Reading a nanobody interface on ferredoxin

A phenylalanine lies on a strand of this cyanobacterial ferredoxin, with a cysteine- and leucine-bearing loop and several polar side chains sharing its binding site. Our binder is a nanobody, numbered sequentially along its chain, as is the target. Every structure here is a computed model, and every verdict on binding is a calculation rather than a measurement.

Target sequence: MNSSPIRQVFVCQHLTCSKDGAAKVLATLQQQKIVNVSIKACGCLGLCGSGPIVVVFPDNVYYWHVTPKKALAIIETHLLGNVEIPSMMHPRLHPN

Starting nanobody: EVQLVESGGGLVQAGGSLRLSCVASGITIEHNAMAWYRQPPGNERDWVATIFHENTFYADSVKGRFTVSRDNAKNTLYLQMNSLEPEDTATYYCWDNLNKIWGQGTLVTVSS

This is the structural model for those sequences.
């Protein structure tokens, strides 16, 4: 039975290219109270040019170029609606 | 043919340690997000740990006790499990996020 799995979400940022983009994404995600979801920061994943990355576990989904608007979409569609967003997935980690 | 084969499970007393291995064939795991999951008896499969490049991620329940690692020369994913507790009893599965492939699982039983 898998109605609302416990999820751990990490907001990861490229250290050399971003000023505070990941911080804004993290704040956006953390301002929404979502049952069974924890949201944490992580360091650089080594994916230069990918912008802030949001990783969702246990789903193993990596979203890239995440903005605060896209973070709201992740909340609404993926975290609350339990539907992944393929168009936002990192193409190298989620090839067609 | 792509396969992930787990090994290293067994019976261990609480407080003990085990090291699980997941050998990949038909693919190279070096650049993939690789993960360990576990399914306790009568329960659903839970995420344990993930490794991708230099980063490792752990479920809160195992952080500080378990370490995920990879040996690219052997095309093998590892899970070092220390300070084992009876609630760690489960079948442990290897997962390749890129190819969406599960291994067959290896049983770990932790006795008190």
């Amino acid at each position: 039975m898998n109605s609302s799995p416990i999820r751990q979400v990490f907001v990861c940022q490229h250290l050399t290219c971003s000023k505070d983009g990941a911080a804004k994404v993290l704040a956006t995600l953390q301002q929404q109270k979502i049952v069974n979801v924890s949201i944490k920061a992580c360091g650089c994943l080594g994916l230069c040019g990918s912008g802030p990355i949001v990783v969702v576990f246990p789903d193993n989904v990596y979203y890239w170029h995440v903005t605060p608007k896209k973070a709201l979409a992740i909340i609404e569609t993926h975290l609350l609606g339990n539907v992944e967003i393929p168009s936002m997935m990192h193409p190298r980690l989620h090839p067609n | 043919e792509v396969q992930l084969v787990e090994s290293g499970g067994g019976l261990v007393q609480a407080g003990g340690s085990l090291r699980l291995s997941c050998v990949a064939s038909g693919i190279t795991i070096e650049h993939n997000a690789m993960a360990w999951y576990r399914q306790p008896p009568g329960n659903e499969r839970d995420w344990v740990a993930t490794i991708f490049h230099e980063n490792t991620f752990y479920a809160d329940s195992v952080k500080g006790r378990f370490t995920v690692s990879r040996d690219n020369a052997k095309n093998t994913l590892y899970l070092q499990m220390n300070s084992l507790e009876p609630e760690d009893t489960a079948t442990y599965y290897c997962w390749d996020n890129l190819n969406k492939i599960w291994g067959q699982g290896t049983l770990v039983t932790v006795s008190s």

At the outset, the binder's CDR2 loop sets Phe57 against target Phe10, Cys12, Cys42, Leu45 and Phe57 (both chains have a Phe57). In the framework, binder Trp47 lies on target Gln8, Phe57 and Pro58, Tyr37 hydrogen-bonds to the backbone of target Pro58, and Asp60 forms a salt bridge with target Lys40. Each round mutates the reference, the best design so far, and is compared with it.

Round 1. Problem: What would you expect p.Thr50Leu + p.Asn55Met + p.Tyr58Leu + p.Trp95Ser to do to binding? Solution: Probably weaken it. In CDR2, binder Thr50 rests on target Phe57 and Asn55 hydrogen-bonds to the backbone of target Cys44, a bond methionine is poorly suited to make. Binder Tyr58 and CDR3's Trp95 only graze the target. The variant cannot be placed reliably, so the cause stays open.

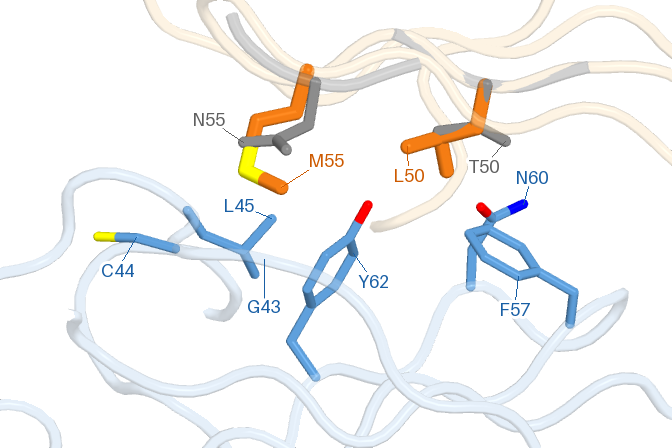
Binder p.Asn55Met + p.Thr50Leu, overlaid on the earlier pose near target Cys44, Leu45 and Phe57, with old side chains gray, new ones orange and target residues blue. The close-ups each come from a single predicted structure, whose polar contacts are dashed; some don't hold up in repeat predictions, and the text doesn't count them.

Round 2. Problem: Would p.Asn97Asp + p.Leu98Pro mature affinity? Solution: No, it is predicted to erode it. These CDR3 positions originally meet target Asn60 and Pro95, respectively. Aspartate gives up the amide's hydrogen-bond donor and adds a charge, which may matter, but no dependable complex emerges to show it.

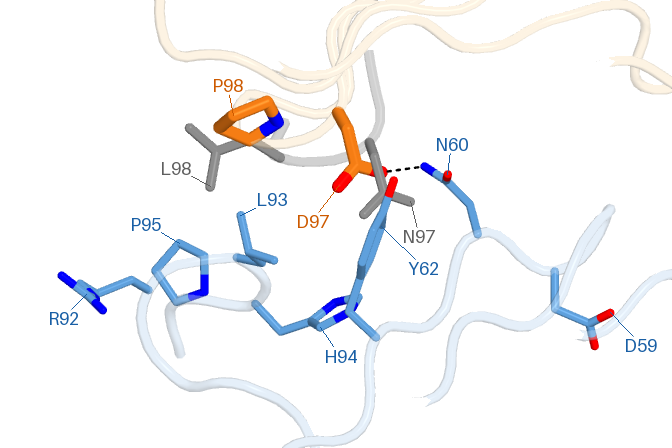
Binder p.Asn97Asp + p.Leu98Pro near target Asn60, Leu93 and Pro95.

Round 3. Problem: Does p.Asn55Leu + p.Tyr58Ser favour binding or disfavour it? Solution: Disfavours it, by prediction. Leucine cannot reproduce binder Asn55's hydrogen bond to target Cys44, and serine removes the ring at binder position 58. Either could contribute; the binding geometry is unresolved.

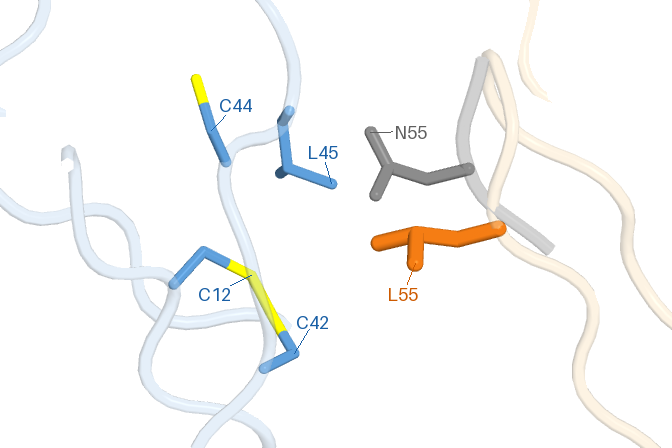
Binder p.Asn55Leu near target Cys42, Cys44 and Leu45.

Round 4. Problem: What might p.Ala33Thr + p.Asn97Tyr do to the strength of binding? Solution: Probably weaken it. In the reference, CDR1's Ala33 sits against target Tyr62 and CDR3's Asn97 against target Asn60. Both replacements are larger, so crowding is plausible, though the model offers no trustworthy placement.

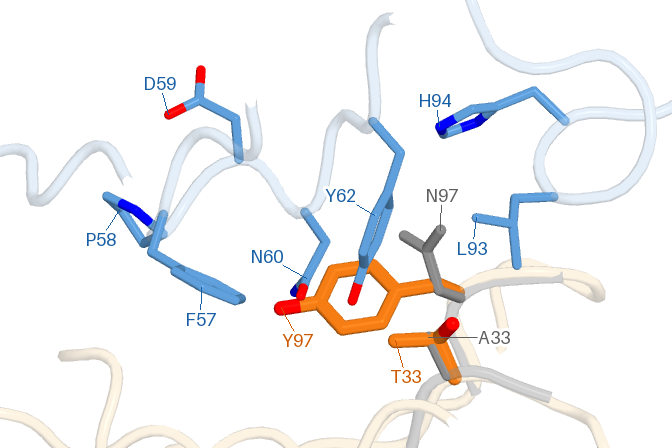
Binder p.Asn97Tyr + p.Ala33Thr, overlaid on the earlier pose near target Asn60 and Tyr62.

Round 5. Problem: Is p.Ala33Asn + p.Thr50Lys + p.Phe52Tyr + p.Tyr58Phe an affinity-maturing change? Solution: No, predicted affinity falls. The swaps at binder positions 52 and 58 keep their rings, whereas the others bring a larger polar group and a positive charge to positions facing target Tyr62 and Phe57. Those look the likelier culprits, but the complex is too uncertain to tell.

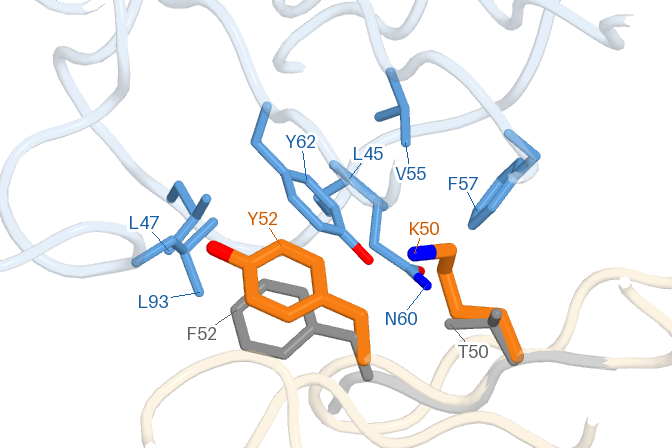
Binder p.Phe52Tyr + p.Thr50Lys, overlaid on the earlier pose near target Leu47, Phe57 and Leu93.

Round 6. Problem: Does p.Phe52Met + p.Phe57Gln help or hinder binding? Solution: Hinders it, in the model. Binder Phe52 covers target Leu47 and Leu93, and binder Phe57 covers the nonpolar patch around target Phe10. Polar glutamine seems a poor partner for that patch, although both rings go at once and no convincing arrangement results.

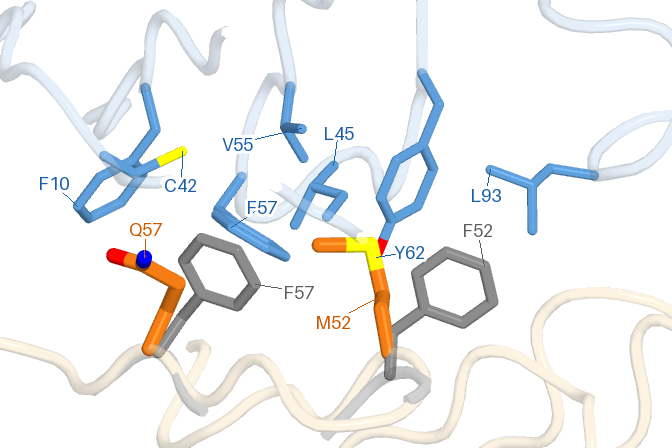
Binder p.Phe57Gln + p.Phe52Met, overlaid on the earlier pose near target Phe10, Phe57 and Leu93.

Round 7. Problem: How would you expect binding to respond to p.Thr50Ile + p.Tyr58Asn? Solution: It probably weakens. Isoleucine puts nonpolar bulk where binder Thr50 meets target Phe57, and asparagine replaces a ring that skims target Gln8. With the docking uncertain, their effects cannot be separated.

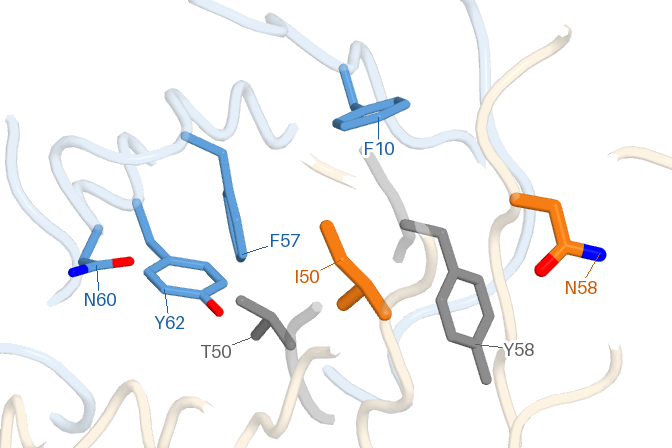
Binder p.Thr50Ile + p.Tyr58Asn near target Phe10, Phe57, Asn60 and Tyr62.

Round 8. Problem: Would p.Phe52Ile + p.Asn97Met count as affinity maturation? Solution: No, computed affinity declines. The binder gives up a ring over target Leu47 and Leu93 and an amide beside target Asn60. Both may be useful, but this variant has no reliable placement either. The starting design remains the reference.

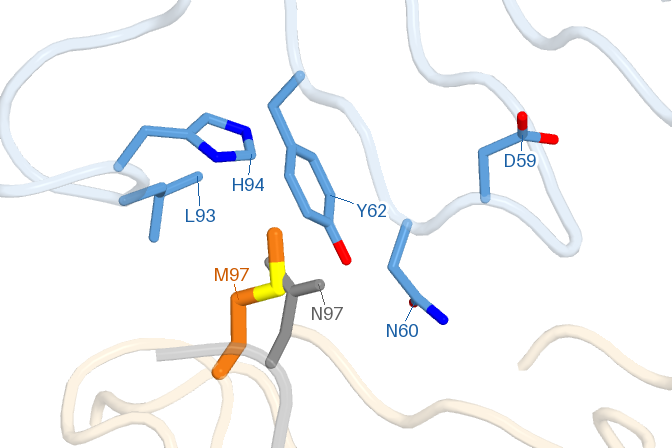
Binder p.Asn97Met near target Asn60, Tyr62 and Leu93.

Round 9. Problem: Does p.Ala59Asn + p.Leu98Ile favour binding or disfavour it? Solution: Favours it, by prediction, and both mutations enter the reference. Binder Ile98 keeps leucine's contact with target Pro95 and also reaches Leu93, while position 59 still just brushes target Gln8. Binder Phe52 gains contact with target Leu45, and binder His53 hydrogen-bonds to that leucine's backbone. A closer overall fit may explain the gain, which belongs to the pair.

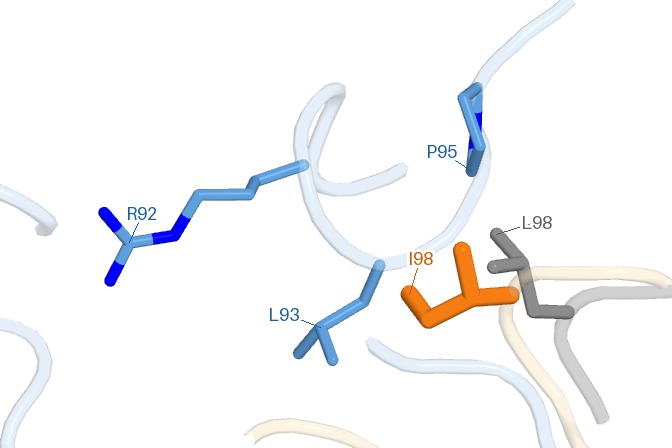
Binder p.Leu98Ile near target Arg92, Leu93 and Pro95.

Round 10. Problem: What would you expect of p.Phe52Tyr + p.Asn97Gln? Solution: Probably stronger binding, so both are carried forward. Binder Tyr52 retains the contacts with target Leu45, Leu47 and Leu93. Binder Asn97 in the reference hydrogen-bonds to target Asn60 and the Leu93 backbone; the longer Gln97 bonds to both backbones and leans on target Tyr62 and Leu93. Binder Tyr37 and Trp95 now touch target Asn60, and Trp47 reaches target Phe10, though Ala33 slips from target Tyr62. The amide's extra reach may contribute.

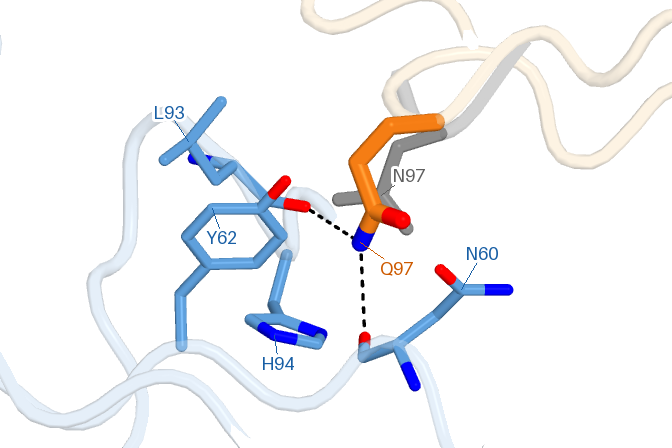
Binder p.Asn97Gln near target Asn60, Tyr62 and Leu93.

Round 11. Problem: Would p.Tyr52Phe + p.Asn55Asp + p.Asn59Ala + p.Gln97Asn mature affinity? Solution: No, it is predicted to erode it severely, and no credible complex forms. Three mutations undo earlier ones. The novelty is binder Asp55, which cannot donate a side-chain hydrogen bond to target Cys44 as asparagine can, and puts a charge beside target Leu45. It is a suspect, but is not tested alone.

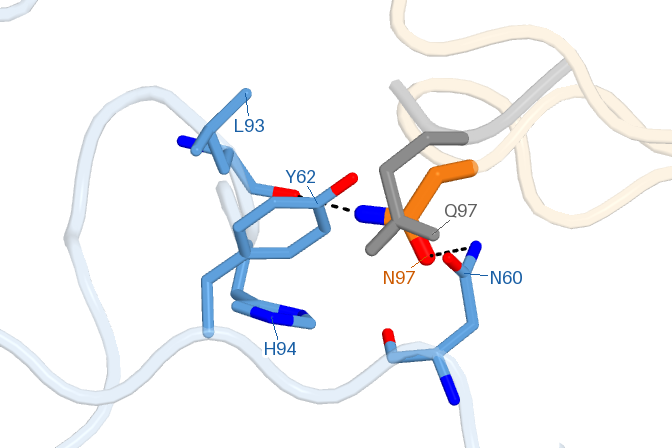
Binder p.Gln97Asn near target Asn60, Tyr62 and Leu93.

Round 12. Problem: Is p.Ala33Ile + p.Ile98Phe favourable or unfavourable for binding? Solution: Unfavourable, as modelled. Binder Ile33 presses on target Tyr62 and Leu93, which alanine only grazes, and Phe98 trades target Pro95 for Leu93. However, binder Gln97 stops resting on target Leu93, and His53 loses its bond to target Leu45. The added bulk may displace useful neighbours.

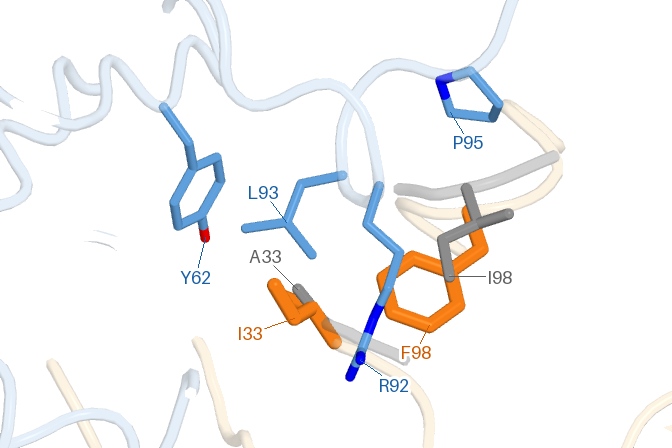
Binder p.Ile98Phe + p.Ala33Ile near target Tyr62, Leu93 and Pro95.

Round 13. Problem: What, if anything, would p.Thr50Ala + p.His53Val do to binding? Solution: Probably nothing, so the reference stands. Binder Ala50 still touches target Phe57, but Val53 has no lasting contact, and binder Tyr52 and Phe57 leave target Leu45. Binder Ala33 regains target Tyr62, and Asn59 replaces Tyr58 in bonding to target Gln8. Histidine's bond to target Leu45 appears dispensable.

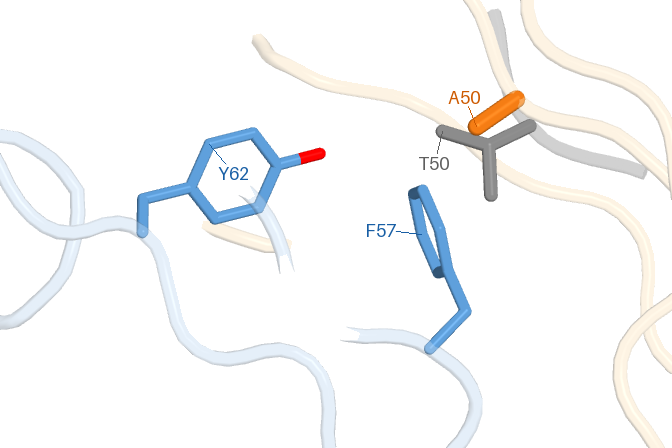
Binder p.Thr50Ala near target Phe57 and Tyr62.

Round 14. Problem: Does p.Ala33Pro + p.Tyr52Ser qualify as affinity-maturing? Solution: No, predicted affinity drops. Binder Pro33 contacts target Leu93, but Ser52 scarcely reaches the leucine cluster that tyrosine covers. Binder His53 and Asn55 gain contacts along target Gly43 to Leu45, while Tyr37 lets go of target Pro58 and Asn60. Losing the ring may let the binder shift, though proline could share the blame.

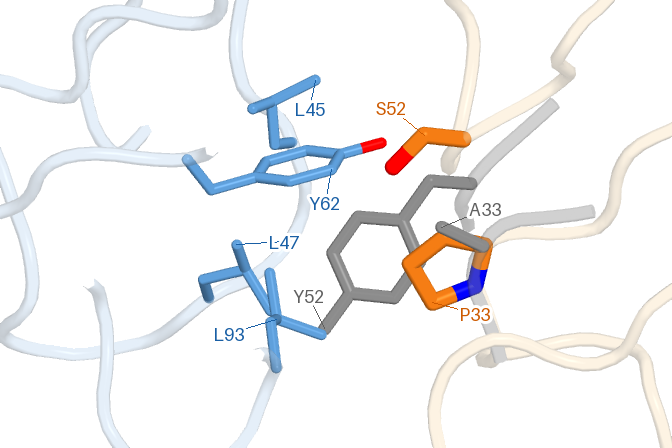
Binder p.Tyr52Ser + p.Ala33Pro near target Leu45, Leu47, Tyr62 and Leu93.

Round 15. Problem: Does p.Tyr52Phe + p.Tyr58Trp favour binding or disfavour it? Solution: Neither, the prediction suggests, and the pair is set aside. Binder Phe52 covers the same target leucines, so the ring seems to matter more than the hydroxyl. Binder Trp58 only skims target Gln8 and Phe10, Asn59 takes over the bond to target Gln8, and Ile98 loses target Pro95.

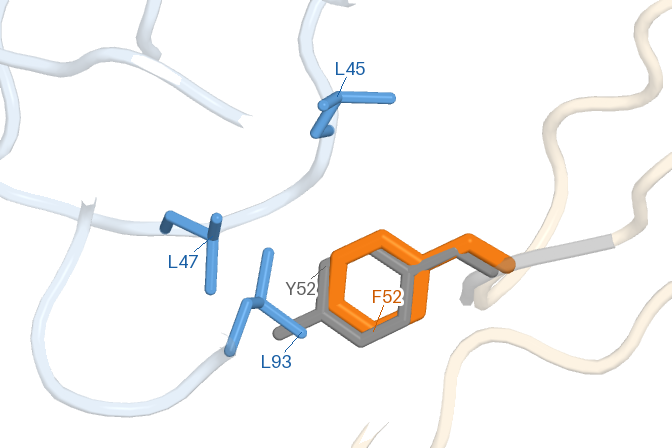
Binder p.Tyr52Phe near target Leu45, Leu47 and Leu93.

Round 16. Problem: What would you expect p.Ile98Pro to do to binding? Solution: Probably nothing, and isoleucine stays. Either compact, nonpolar binder residue rests on target Pro95. This casts suspicion on Asp97 in round 2, although the background differs.

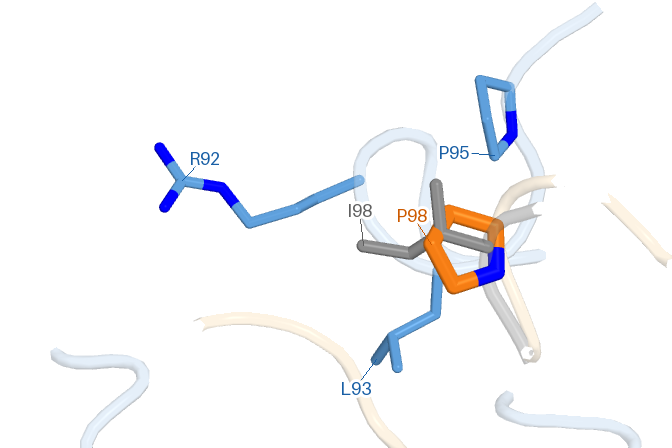
Binder p.Ile98Pro near target Arg92, Leu93 and Pro95.

Round 17. Problem: Would p.Tyr58Phe mature affinity? Solution: No, computed affinity stays flat, and tyrosine is kept. Binder position 58 hydrogen-bonds to target Gln8 through its backbone, which needs no hydroxyl. Binder His53 loses its bond to target Leu45 at no evident cost.

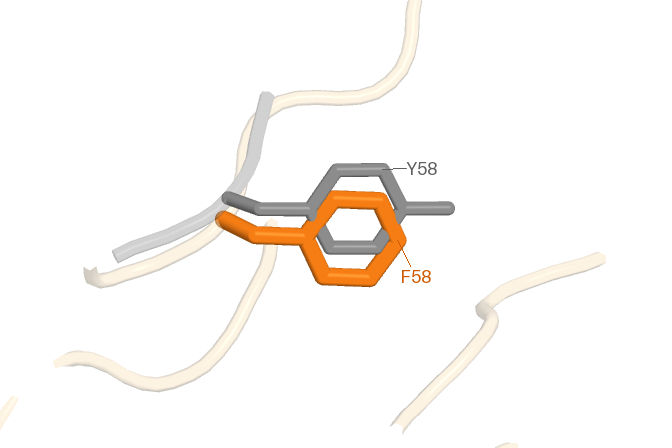
Binder p.Tyr58Phe, with no target residue close enough to be drawn.

Round 18. Problem: Does p.Phe57Leu work for binding or against it? Solution: For it, by prediction, and leucine joins the reference. Binder Leu57 keeps target Phe10, Cys42 and Phe57 but gives up Cys12 and Leu45. Binder Asn59 gains a hydrogen bond to target Gln8 and Lys100 one to the target Leu93 backbone, while those from binder His53 and Tyr58 disappear. The contacts do not clearly explain the gain, but this patch evidently does not require a ring.

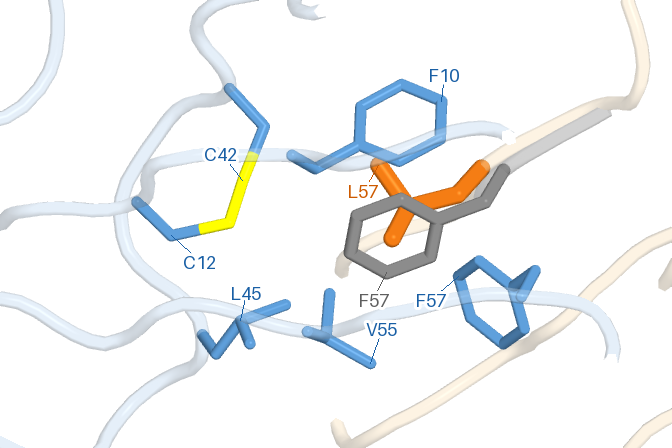
Binder p.Phe57Leu near target Phe10, Cys42 and Phe57.

Round 19. Problem: What might p.Thr50Glu + p.His53Arg + p.Leu57Trp + p.Gln97Asn do to binding? Solution: Probably strengthen it, and all four are adopted. Binder Glu50 keeps target Phe57 and adds hydrogen bonds to target Asn60 and Tyr62, perhaps through its greater reach. Binder Trp57 keeps leucine's partners and recovers target Leu45. Binder Arg53 lies on target Leu47, where histidine touches Gly46, and Asn97 concentrates on target Asn60, leaving Tyr62 and Leu93. Binder Tyr58 and Asp60 gain bonds to target Gln8. There are possible costs: binder Asn55 loses its bond to target Cys44, and binder Arg53 and Lys63 approach the like charges of target Arg92 and Lys40. No single mutation can take the credit.

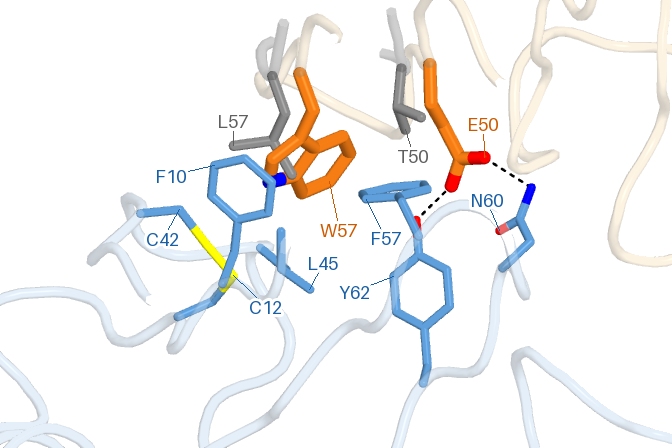
Binder p.Leu57Trp + p.Thr50Glu near target Phe10, Leu45, Phe57, Asn60 and Tyr62.

The round 19 design is the best overall, with a confidently modelled interface and far better predicted binding than the start. It carries p.Thr50Glu + p.Phe52Tyr + p.His53Arg + p.Phe57Trp + p.Ala59Asn + p.Leu98Ile.

Final nanobody: EVQLVESGGGLVQAGGSLRLSCVASGITIEHNAMAWYRQPPGNERDWVAEIYRENTWYNDSVKGRFTVSRDNAKNTLYLQMNSLEPEDTATYYCWDNINKIWGQGTLVTVSS

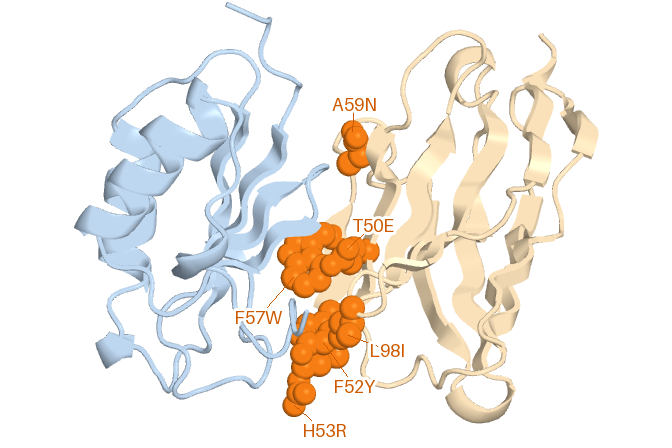
The whole final complex, target pale blue and binder pale orange, with side chains that differ from the start as orange spheres.

What does this target want? The predictions favour nonpolar cover for its hydrophobic patches: leucine or tryptophan at binder position 57 over target Phe10, Cys42 and Phe57, an aromatic ring at binder 52 over target Leu45, Leu47 and Leu93, and a compact nonpolar residue at binder 98 against target Pro95. Around target Asn60 and Tyr62 they favour hydrogen-bonding partners, with an amide at binder 97 and, in the best combination, glutamate at 50. The binder's framework Tyr37, Trp47 and Asp60, never mutated, support the interface at target Pro58, Gln8 and Lys40.

The predictions also lean toward keeping binder Ala33, Asn55 and a ring at 58. They discourage leucine, isoleucine or lysine at binder 50, glutamine at 57, and giving up the ring at 52 or the amide at 97. These cautions all come from combined mutations, so each is an inference rather than a rule.